A tyrosine on a loop of guanylate kinase from flowering plants (Mesangiospermae) was the landmark of this binding site: four side chains of a 90-residue helical minibinder gathered around it. Every structure described here, and every judgement of whether a mutation helped, hurt or preserved binding, was computed rather than measured.

The target sequence: MTRRFSCALARAPSLVRGRPFPPRAAPATPPASRPPPGRLMSSSSAGWQHASRPPPPPPSHPGAEKDQLFRGLEAALGTTFSSEPLAPPPQPMILVISGPSGVGKDAVIKRLQEEREEMHFVVTATSRAKRPGEVDGKDYYFITKEEFLTMIERDELLEYALVYGEYKGIPKQQIRDYMAKGCDIVLRVDIQGAATLREILGESAIFIFLVAESEEALVKRLIHRKTETSDMLLVRIATAREEVRRMQNFDYVVVNAEGKLEEAVKQVESIIDAEKAKIHKRHVNI

The starting binder: MTVMERVRELLGELVAHKKDEMYANGLISGFERDDMMSGIFLYLAARAQAIIESGDLDEYYALRDLLYRVFEKKPEVVQELADVILENMQ

Structure prediction before any mutation:
């Protein structure tokens, strides 16, 4: 079934204020159709007019007979049969994607972005300088530390962190603007950012943990890159072990096995589709 | 400044320097490098905090020796970080 809603792709950063507080309370806490017109022509003196009324004379073809039966059923019930969908429209949702470095988060997100146009992939604001090859408004919104601190003061950020002298944060207004357009929101965050977002959003968002097929496979990927000393690799492996322990704070796990990116992407899409099909939707309030 | 704010400041200096060194030697691209270095920073900070809270000297020496090997070009900052951890254990 093809979705009816489409997403406008405008991308403007919004300034936000203050850091979010943990949610205080659990979630906390609801007719029409029209009858058709329709009536046979009367033999009374005023009744020869055809302007307002079906039904037509009996058809002589099978297709025309089905149309007559349809209209006759409407007349018998005193109502029209609506062509409007019986299922409620899907609502925009928030998807948080995280996992250890090196499991291919960017590759999954890039493919998901290529395959689904009804999603907005949030651009993070950062106070670090742009590097060669990065594009402002695409990779990050590059702003000054002073601008970032103003956003904190004004409570314009959903989530933010100071990581070794550099601010990073998710603008609230970007989320509000794209959700109002009917887009799903995708947040790509590190493990600590995901933990913060769970505190803020609770059950309002879907949290997906990406992982390699095994620790052996992850270690082999790290060694194969040959970019690091053995001491750095030990630190990376210890980091990844700790990050994997955070999996239980997530709603779903998706394995991105070597050479099986498409299967991982299809699993993420299946999670999204299943969540969109729920009768009792997650309530989102940003 | 709290003990852990000082620990994070010194560790942040080490990680920032290591990031620049790894960039100069090529080549972890953009977002993956940021995630990796953030993960490493947070892991090491949490490990230091656990050592301060536990007072476990074996873990202290293990971390100190690792920090010297990983951040070999900044031994003076490693020494200062190690001293801050040791002075505030238990």
């Amino acid at each position: 079934m093809t979705r009816r809603f489409s997403c406008a792709l405008a991308r403007a950063p919004s300034l936000v204020r203050g850091r979010p507080f943990p949610p205080r309370a659990a979630p906390a806490t609801p007719p029409a159709s029209r009858p058709p017109p329709g009536r046979l022509m009367s033999s009374s003196s005023a009744g020869w007019q055809h302007a307002s009324r079906p039904p037509p004379p009996p058809p002589s073809h099978p297709g025309a007979e089905k149309d007559q039966l349809f209209r006759g059923l409407e007349a018998a019930l005193g109502t029209t049969f609506s062509s409007e969908p019986l299922a409620p429209p899907p609502q925009p949702m928030i998807l948080v994607i995280s996992g250890p470095s090196g499991v291919g988060k960017d590759a999954v997100i890039k493919r998901l972005q290529e395959e689904r146009e009804e999603m907005h992939f949030v651009v993070t604001a950062t106070s670090r300088a742009k590097r060669p090859g990065e594009v402002d408004g695409k990779d990050y919104y590059f702003i000054t530390k002073e601008e970032f601190l103003t956003m904190i003061e004004r409570d314009e950020l959903l989530e933010y962190a100071l990581v070794y002298g550099e601010y990073k944060g998710i603008p609230k207004q970007q989320i509000r603007d794209y959700m109002a357009k009917g887009c799903d929101i995708v947040l790509r965050v590190d493990i600590q950012g995901a933990a913060t977002l769970r505190e803020i959003l609770g059950e309002s968002a879907i949290f997906i943990f990406l992982v390699a097929e095994s620790e052996e496979a992850l270690v082999k990927r790290l060694i194969h890159r040959k970019t690091e000393t053995s001491d750095m690799l030990l630190v990376r492996i210890a980091t990844a072990r700790e990050e994997v322990r955070r999996m239980q704070n997530f709603d779903y796990v998706v394995v991105n096995a070597e050479g099986k990116l498409e299967e991982a992407v299809k699993q993420v899409e299946s999670i999204i589709d299943a969540e969109k099909a729920k009768i009792h939707k997650r309530h989102v309030n940003i | 400044m709290t003990v852990m704010e000082r620990v994070r400041e010194l560790l942040g200096e080490l990680v920032a320097h290591k990031k620049d060194e790894m960039y100069a030697n090529g080549l972890i691209s953009g977002f993956e490098r940021d995630d990796m270095m953030s993960g490493i920073f947070l892991y090491l900070a949490a490990r230091a905090q656990a050592i301060i809270e536990s007072g476990d000297l074996d873990e202290y020496y293990a971390l100190r020796d690792l920090l010297y090997r990983v951040f070999e070009k900044k031994p003076e900052v490693v020494q200062e970080l190690a001293d801050v951890i040791l002075e505030n254990m238990q």

That tyrosine, target Y164, met V15 and K19 from the binder's first helix and M37 and F41 from its second. The second helix supplied most of the interface, with acidic residues near its beginning facing lysine and arginine side chains of the target. The third helix lay against target D231 and V235. Each mutant was compared with its parent, the best design up to that point.

Think of D34A, in the binder's second helix, as a large downgrade to predicted binding. The aspartate had formed a salt bridge with target R128 and a hydrogen bond with target Y140, despite the like charge of target E134 nearby. Alanine made no steady contact, and binder F31 also lost touch with Y140. A methyl group can replace neither polar interaction, which probably explained the cost. The parent kept D34.

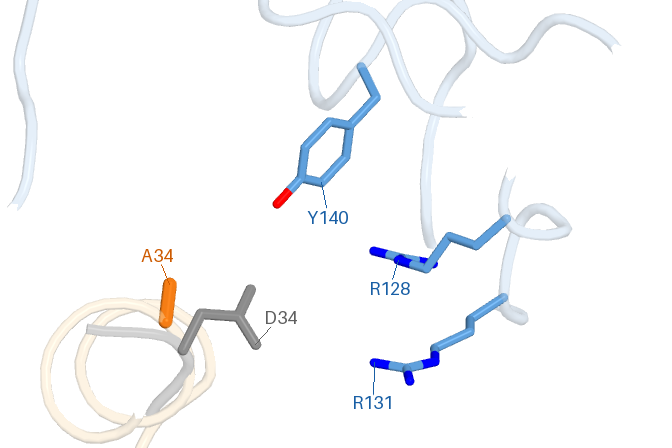
The D34A mutation, with the old side chain in grey, the new one in orange and target R128, R131 and Y140 in blue. Throughout, dashed lines are the polar contacts of just the one model drawn; the text goes by what most predictions agree on, which may be fewer bonds.

A change was made near the beginning of the same helix: F31E. The predicted outcome for binding was essentially no change. Phenylalanine had rested against target Y140 and R188. Glutamate kept the Y140 contact, gave up R188 and sat near the negative charge of target D106. The aromatic ring therefore seemed dispensable, but an acid offered no net benefit, and the mutation was not adopted.

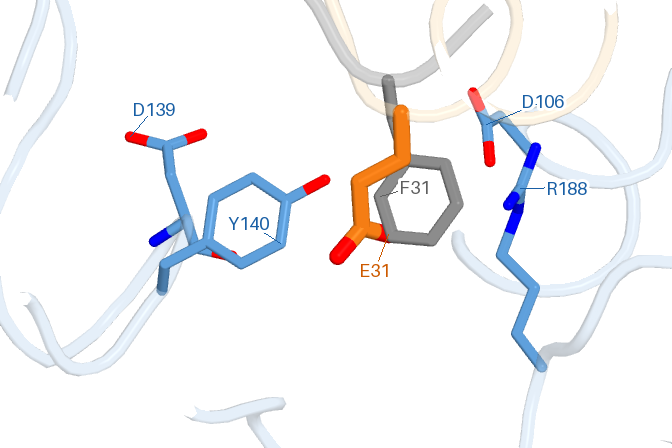
The F31E mutation with target D106, D139, Y140 and R188.

In the G30L mutant, interaction with the target was predicted to be strongly disfavoured. The glycine, in the binder loop leading into the second helix, had only grazed target E134. With leucine there, the binder could not be placed reliably on the target, so there were no new contacts to interpret. Glycine fits tight spaces and permits unusual backbone angles, and either property may have mattered. It stayed in the parent.

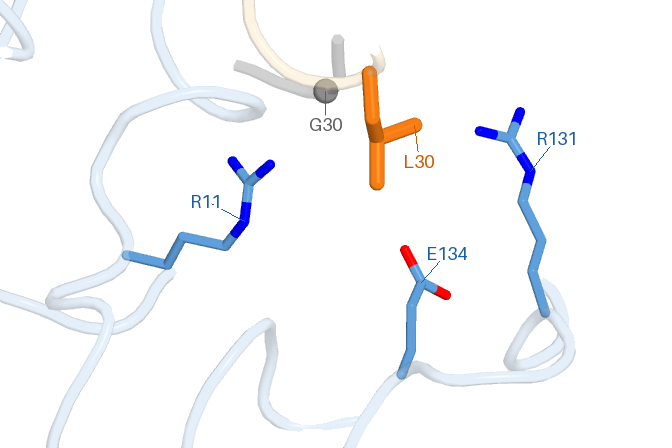
The G30L mutation with target R131 and E134.

The computed binding verdict for R69Y, in the binder's third helix: much worsened. Arginine had both lain against target D231 and formed a salt bridge with it. Tyrosine still touched D231 but had no positive charge to offer. Several other contacts disappeared, including that of binder L66 with target V235, suggesting that the charge pair helped seat this helix. R69 was retained.

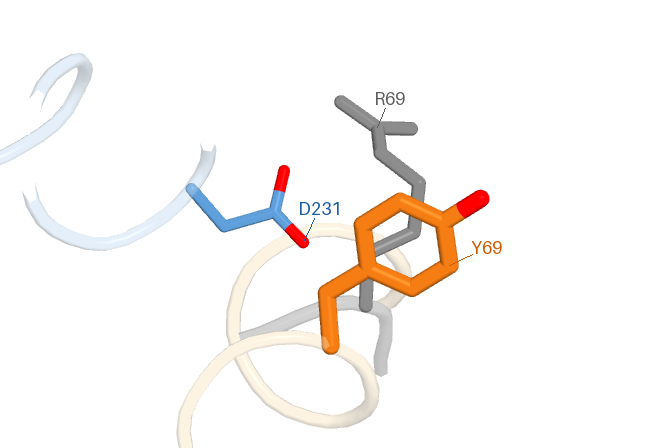
The R69Y mutation with target D231.

Think of M36L, in the second helix, as a downgrade to modelled binding. Methionine had lain alongside target R236. Leucine kept that contact and added target S101, but binder F31 lost target Y140 and binder M37 lost target Y164. Although both side chains are hydrophobic, branched leucine may have fitted less easily than flexible methionine and disturbed its neighbours. The parent was unchanged.

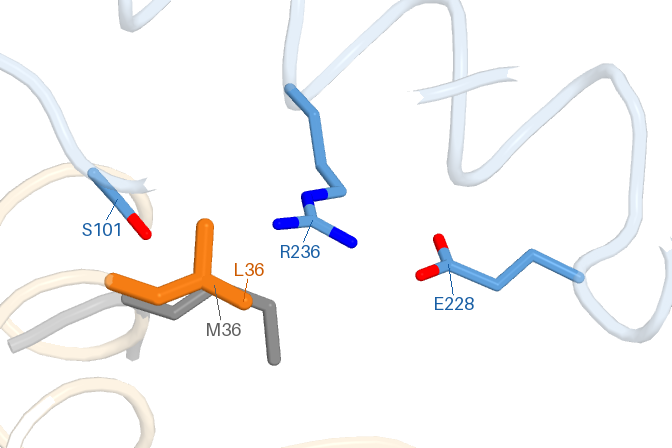
The M36L mutation with target S101, E228 and R236.

A change was made farther along the second helix: L42Y. The predicted outcome for binding was an improvement. Leucine had touched only target Q192, whereas tyrosine reached both Q192 and V163, on a target strand. Elsewhere, binder L27 gained a contact with target T227, and binder R33 stopped leaning on target R131. The larger ring plausibly covered more of the target's surface. L42Y was carried forward into the new parent.

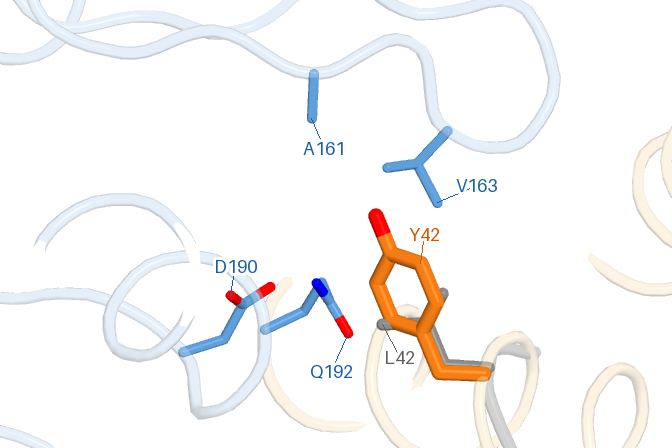
The L42Y mutation with target A161, V163, D190 and Q192.

In the F31K mutant, interaction with the target was expected to be largely unaffected. Lysine preserved the phenylalanine's contacts with target Y140 and R188 and added a hydrogen bond to the backbone of target D139. However, binder D34 lost a salt bridge to target R131 that was present in this parent. That loss, or the positive charge beside R188, may have offset the new bond. The mutation was set aside.

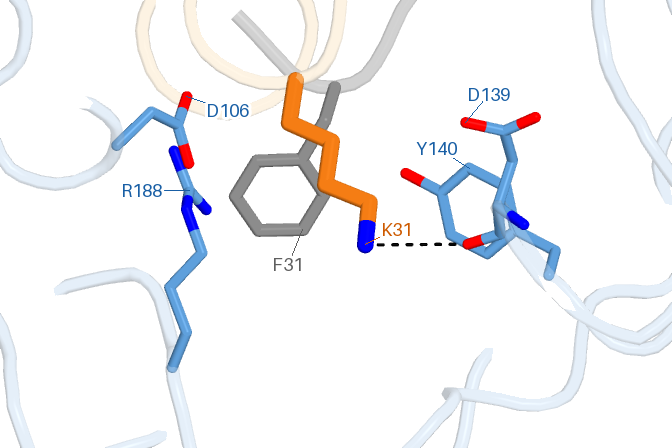
The F31K mutation with target D106, D139, Y140 and R188.

The predicted binding verdict for D34Y in the binder: sharply worsened. In the parent, the aspartate paired with target R128 and R131 and hydrogen-bonded to target Y140, while its backbone bonded to target Y164. Tyrosine exchanged this network for packing against target Y164 and K168. With both a small and a large replacement faring badly, the likeliest requirement was the carboxylate itself. D34 again remained.

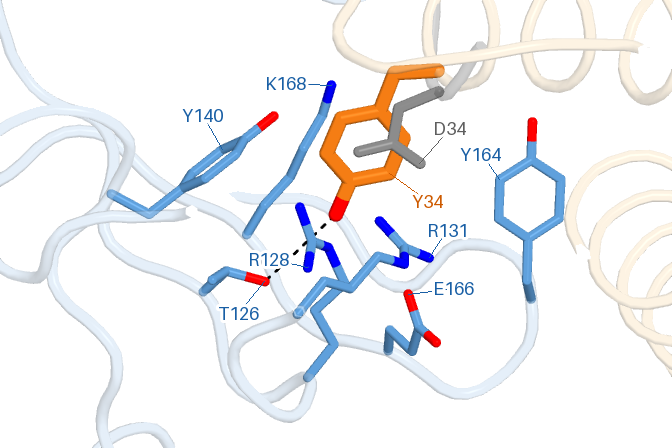
The D34Y mutation with target R128, R131, Y140, Y164 and K168.

Think of F31Q as an upgrade to predicted binding. Glutamine kept the phenylalanine's contact with target Y140, let go of target R188 and hydrogen-bonded to the backbone of target D139. Lysine had made that bond too, so the bond alone could not explain the gain. Glutamine perhaps did better because it donated a hydrogen bond without bringing a charge into a region holding both acidic and basic target residues. F31Q joined L42Y in the parent.

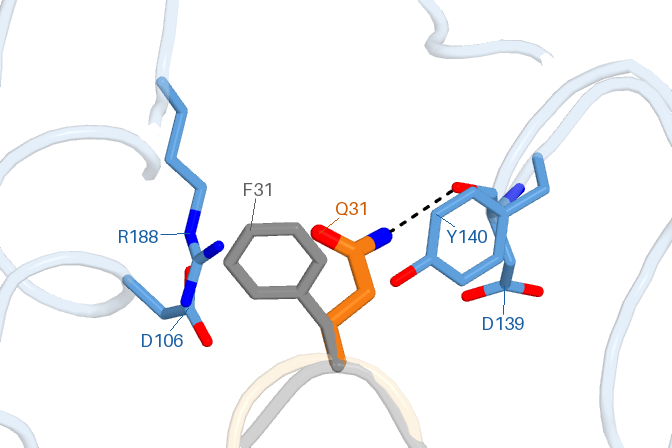
The F31Q mutation with target D106, D139, Y140 and R188.

A change was made to the binder's first helix: Y23F. The computed outcome for binding was no appreciable change. Tyrosine had touched target R131 and P132 and hydrogen-bonded to the P132 backbone. Phenylalanine, lacking the hydroxyl, merely brushed R131, and binder L27 lost target T227. These interactions apparently contributed little, a reminder that a hydrogen bond to the target may only replace one to water. The parent kept Y23.

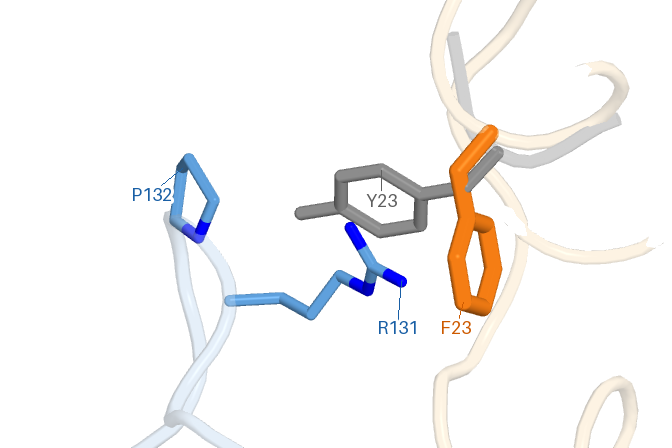
The Y23F mutation with target R131 and P132.

With V70R in the third helix, interaction with the target was predicted to be heavily disfavoured. Valine had sat against target D231. Arginine formed no salt bridge with that aspartate and lay against target M232 instead. Farther away, binder Y23 shifted from target R131 to T227 and E228, and binder S38 lost a hydrogen bond to target D190. The long side chain may have been too bulky here, unsettling the wider interface. V70 stayed.

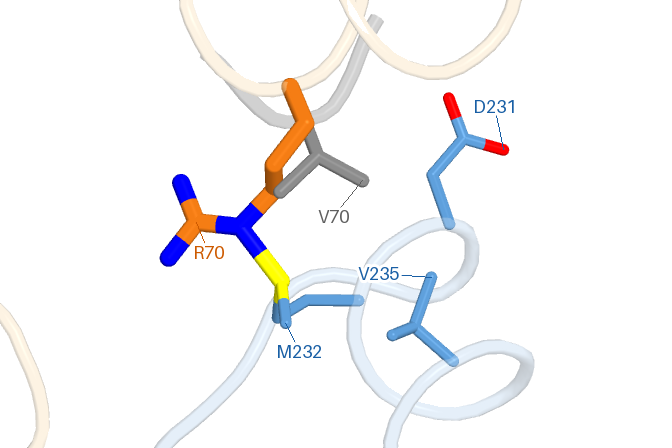
The V70R mutation with target D231, M232 and V235.

The modelled binding verdict for M36S in the binder: worsened. Serine replaced methionine's packing against target R236 with hydrogen bonds to target S101 and R236, and the backbone of binder M37 gained a bond to target Y164. These additions seemingly did not compensate for removing a long nonpolar side chain, and the mutation was not kept.

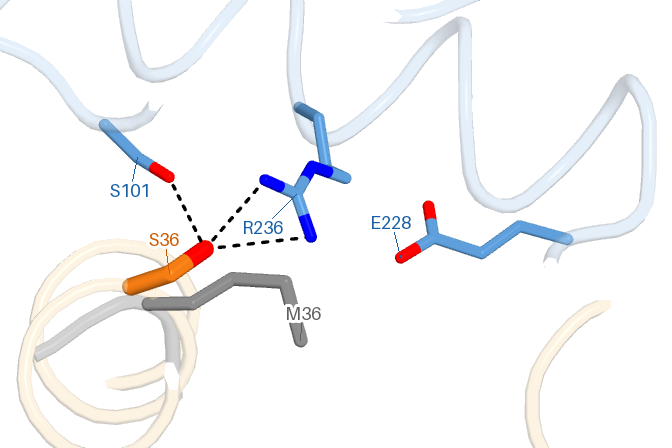
The M36S mutation with target S101, E228 and R236.

Think of R33D, a charge reversal in the second helix, as an upgrade to computed binding. Arginine had placed its positive charge close to target R131. Aspartate removed that clash of charges and formed a salt bridge with target R225, which binder E32 relinquished. Binder D35 also gained a salt bridge with target K168, and binder L27 a contact with target K226. A better electrostatic match to this basic region was the probable reason. R33D was carried forward with L42Y and F31Q.

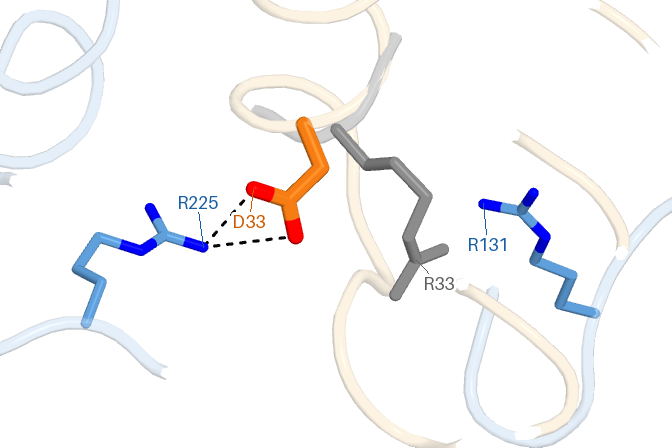
The R33D mutation with target R131 and R225.

A change was made to the binder: M36K. The predicted outcome for binding was a decline. In this parent, methionine touched target S101 and R236. Lysine formed a salt bridge with target E228 but brought its positive charge against R236. Two other salt bridges were lost, from binder K19 to target E166 and from binder D35 to target K168. Lysine is long and unbranched like methionine, so its charge was the likely problem. M36 was retained.

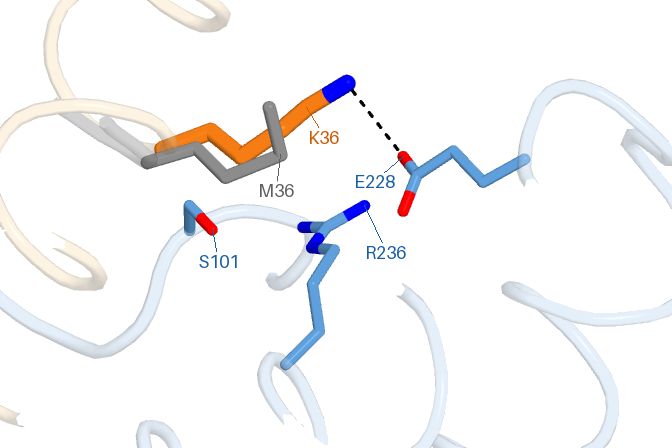
The M36K mutation with target S101, E228 and R236.

The best design overall combined F31Q, R33D and L42Y. It was predicted to bind far better than the starting binder, and its interface was modelled with confidence.

The final binder: MTVMERVRELLGELVAHKKDEMYANGLISGQEDDDMMSGIFYYLAARAQAIIESGDLDEYYALRDLLYRVFEKKPEVVQELADVILENMQ

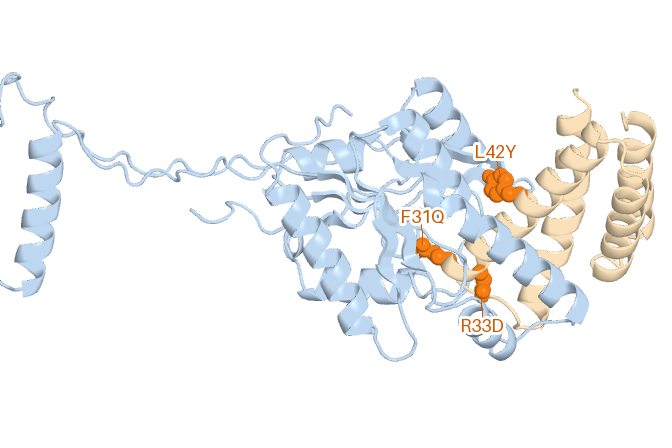
The whole final complex, with the target in pale blue, the binder in pale orange and the side chains changed by F31Q, R33D and L42Y as orange spheres.

For this target, the predictions favoured an acidic stretch early in the binder's second helix: D33 facing target R225, D34 engaging target R128, R131 and Y140, and D35 among target K105, K168 and R188. They preferred a neutral hydrogen-bond donor at binder position 31, a flexible nonpolar methionine at 36 and a tyrosine at 42 to span target V163 and Q192. On the third helix, they favoured a positive charge at 69 and a compact valine at 70, both against target D231. Binder V15, K19, M37 and F41 still surrounded target Y164 in the final model, although no mutant tested them. The predictions argued against removing the charge at 34 or 69, adding bulk at 30 or 70, and putting a branched, small polar or positively charged side chain at 36, even when the replacement made new contacts of its own.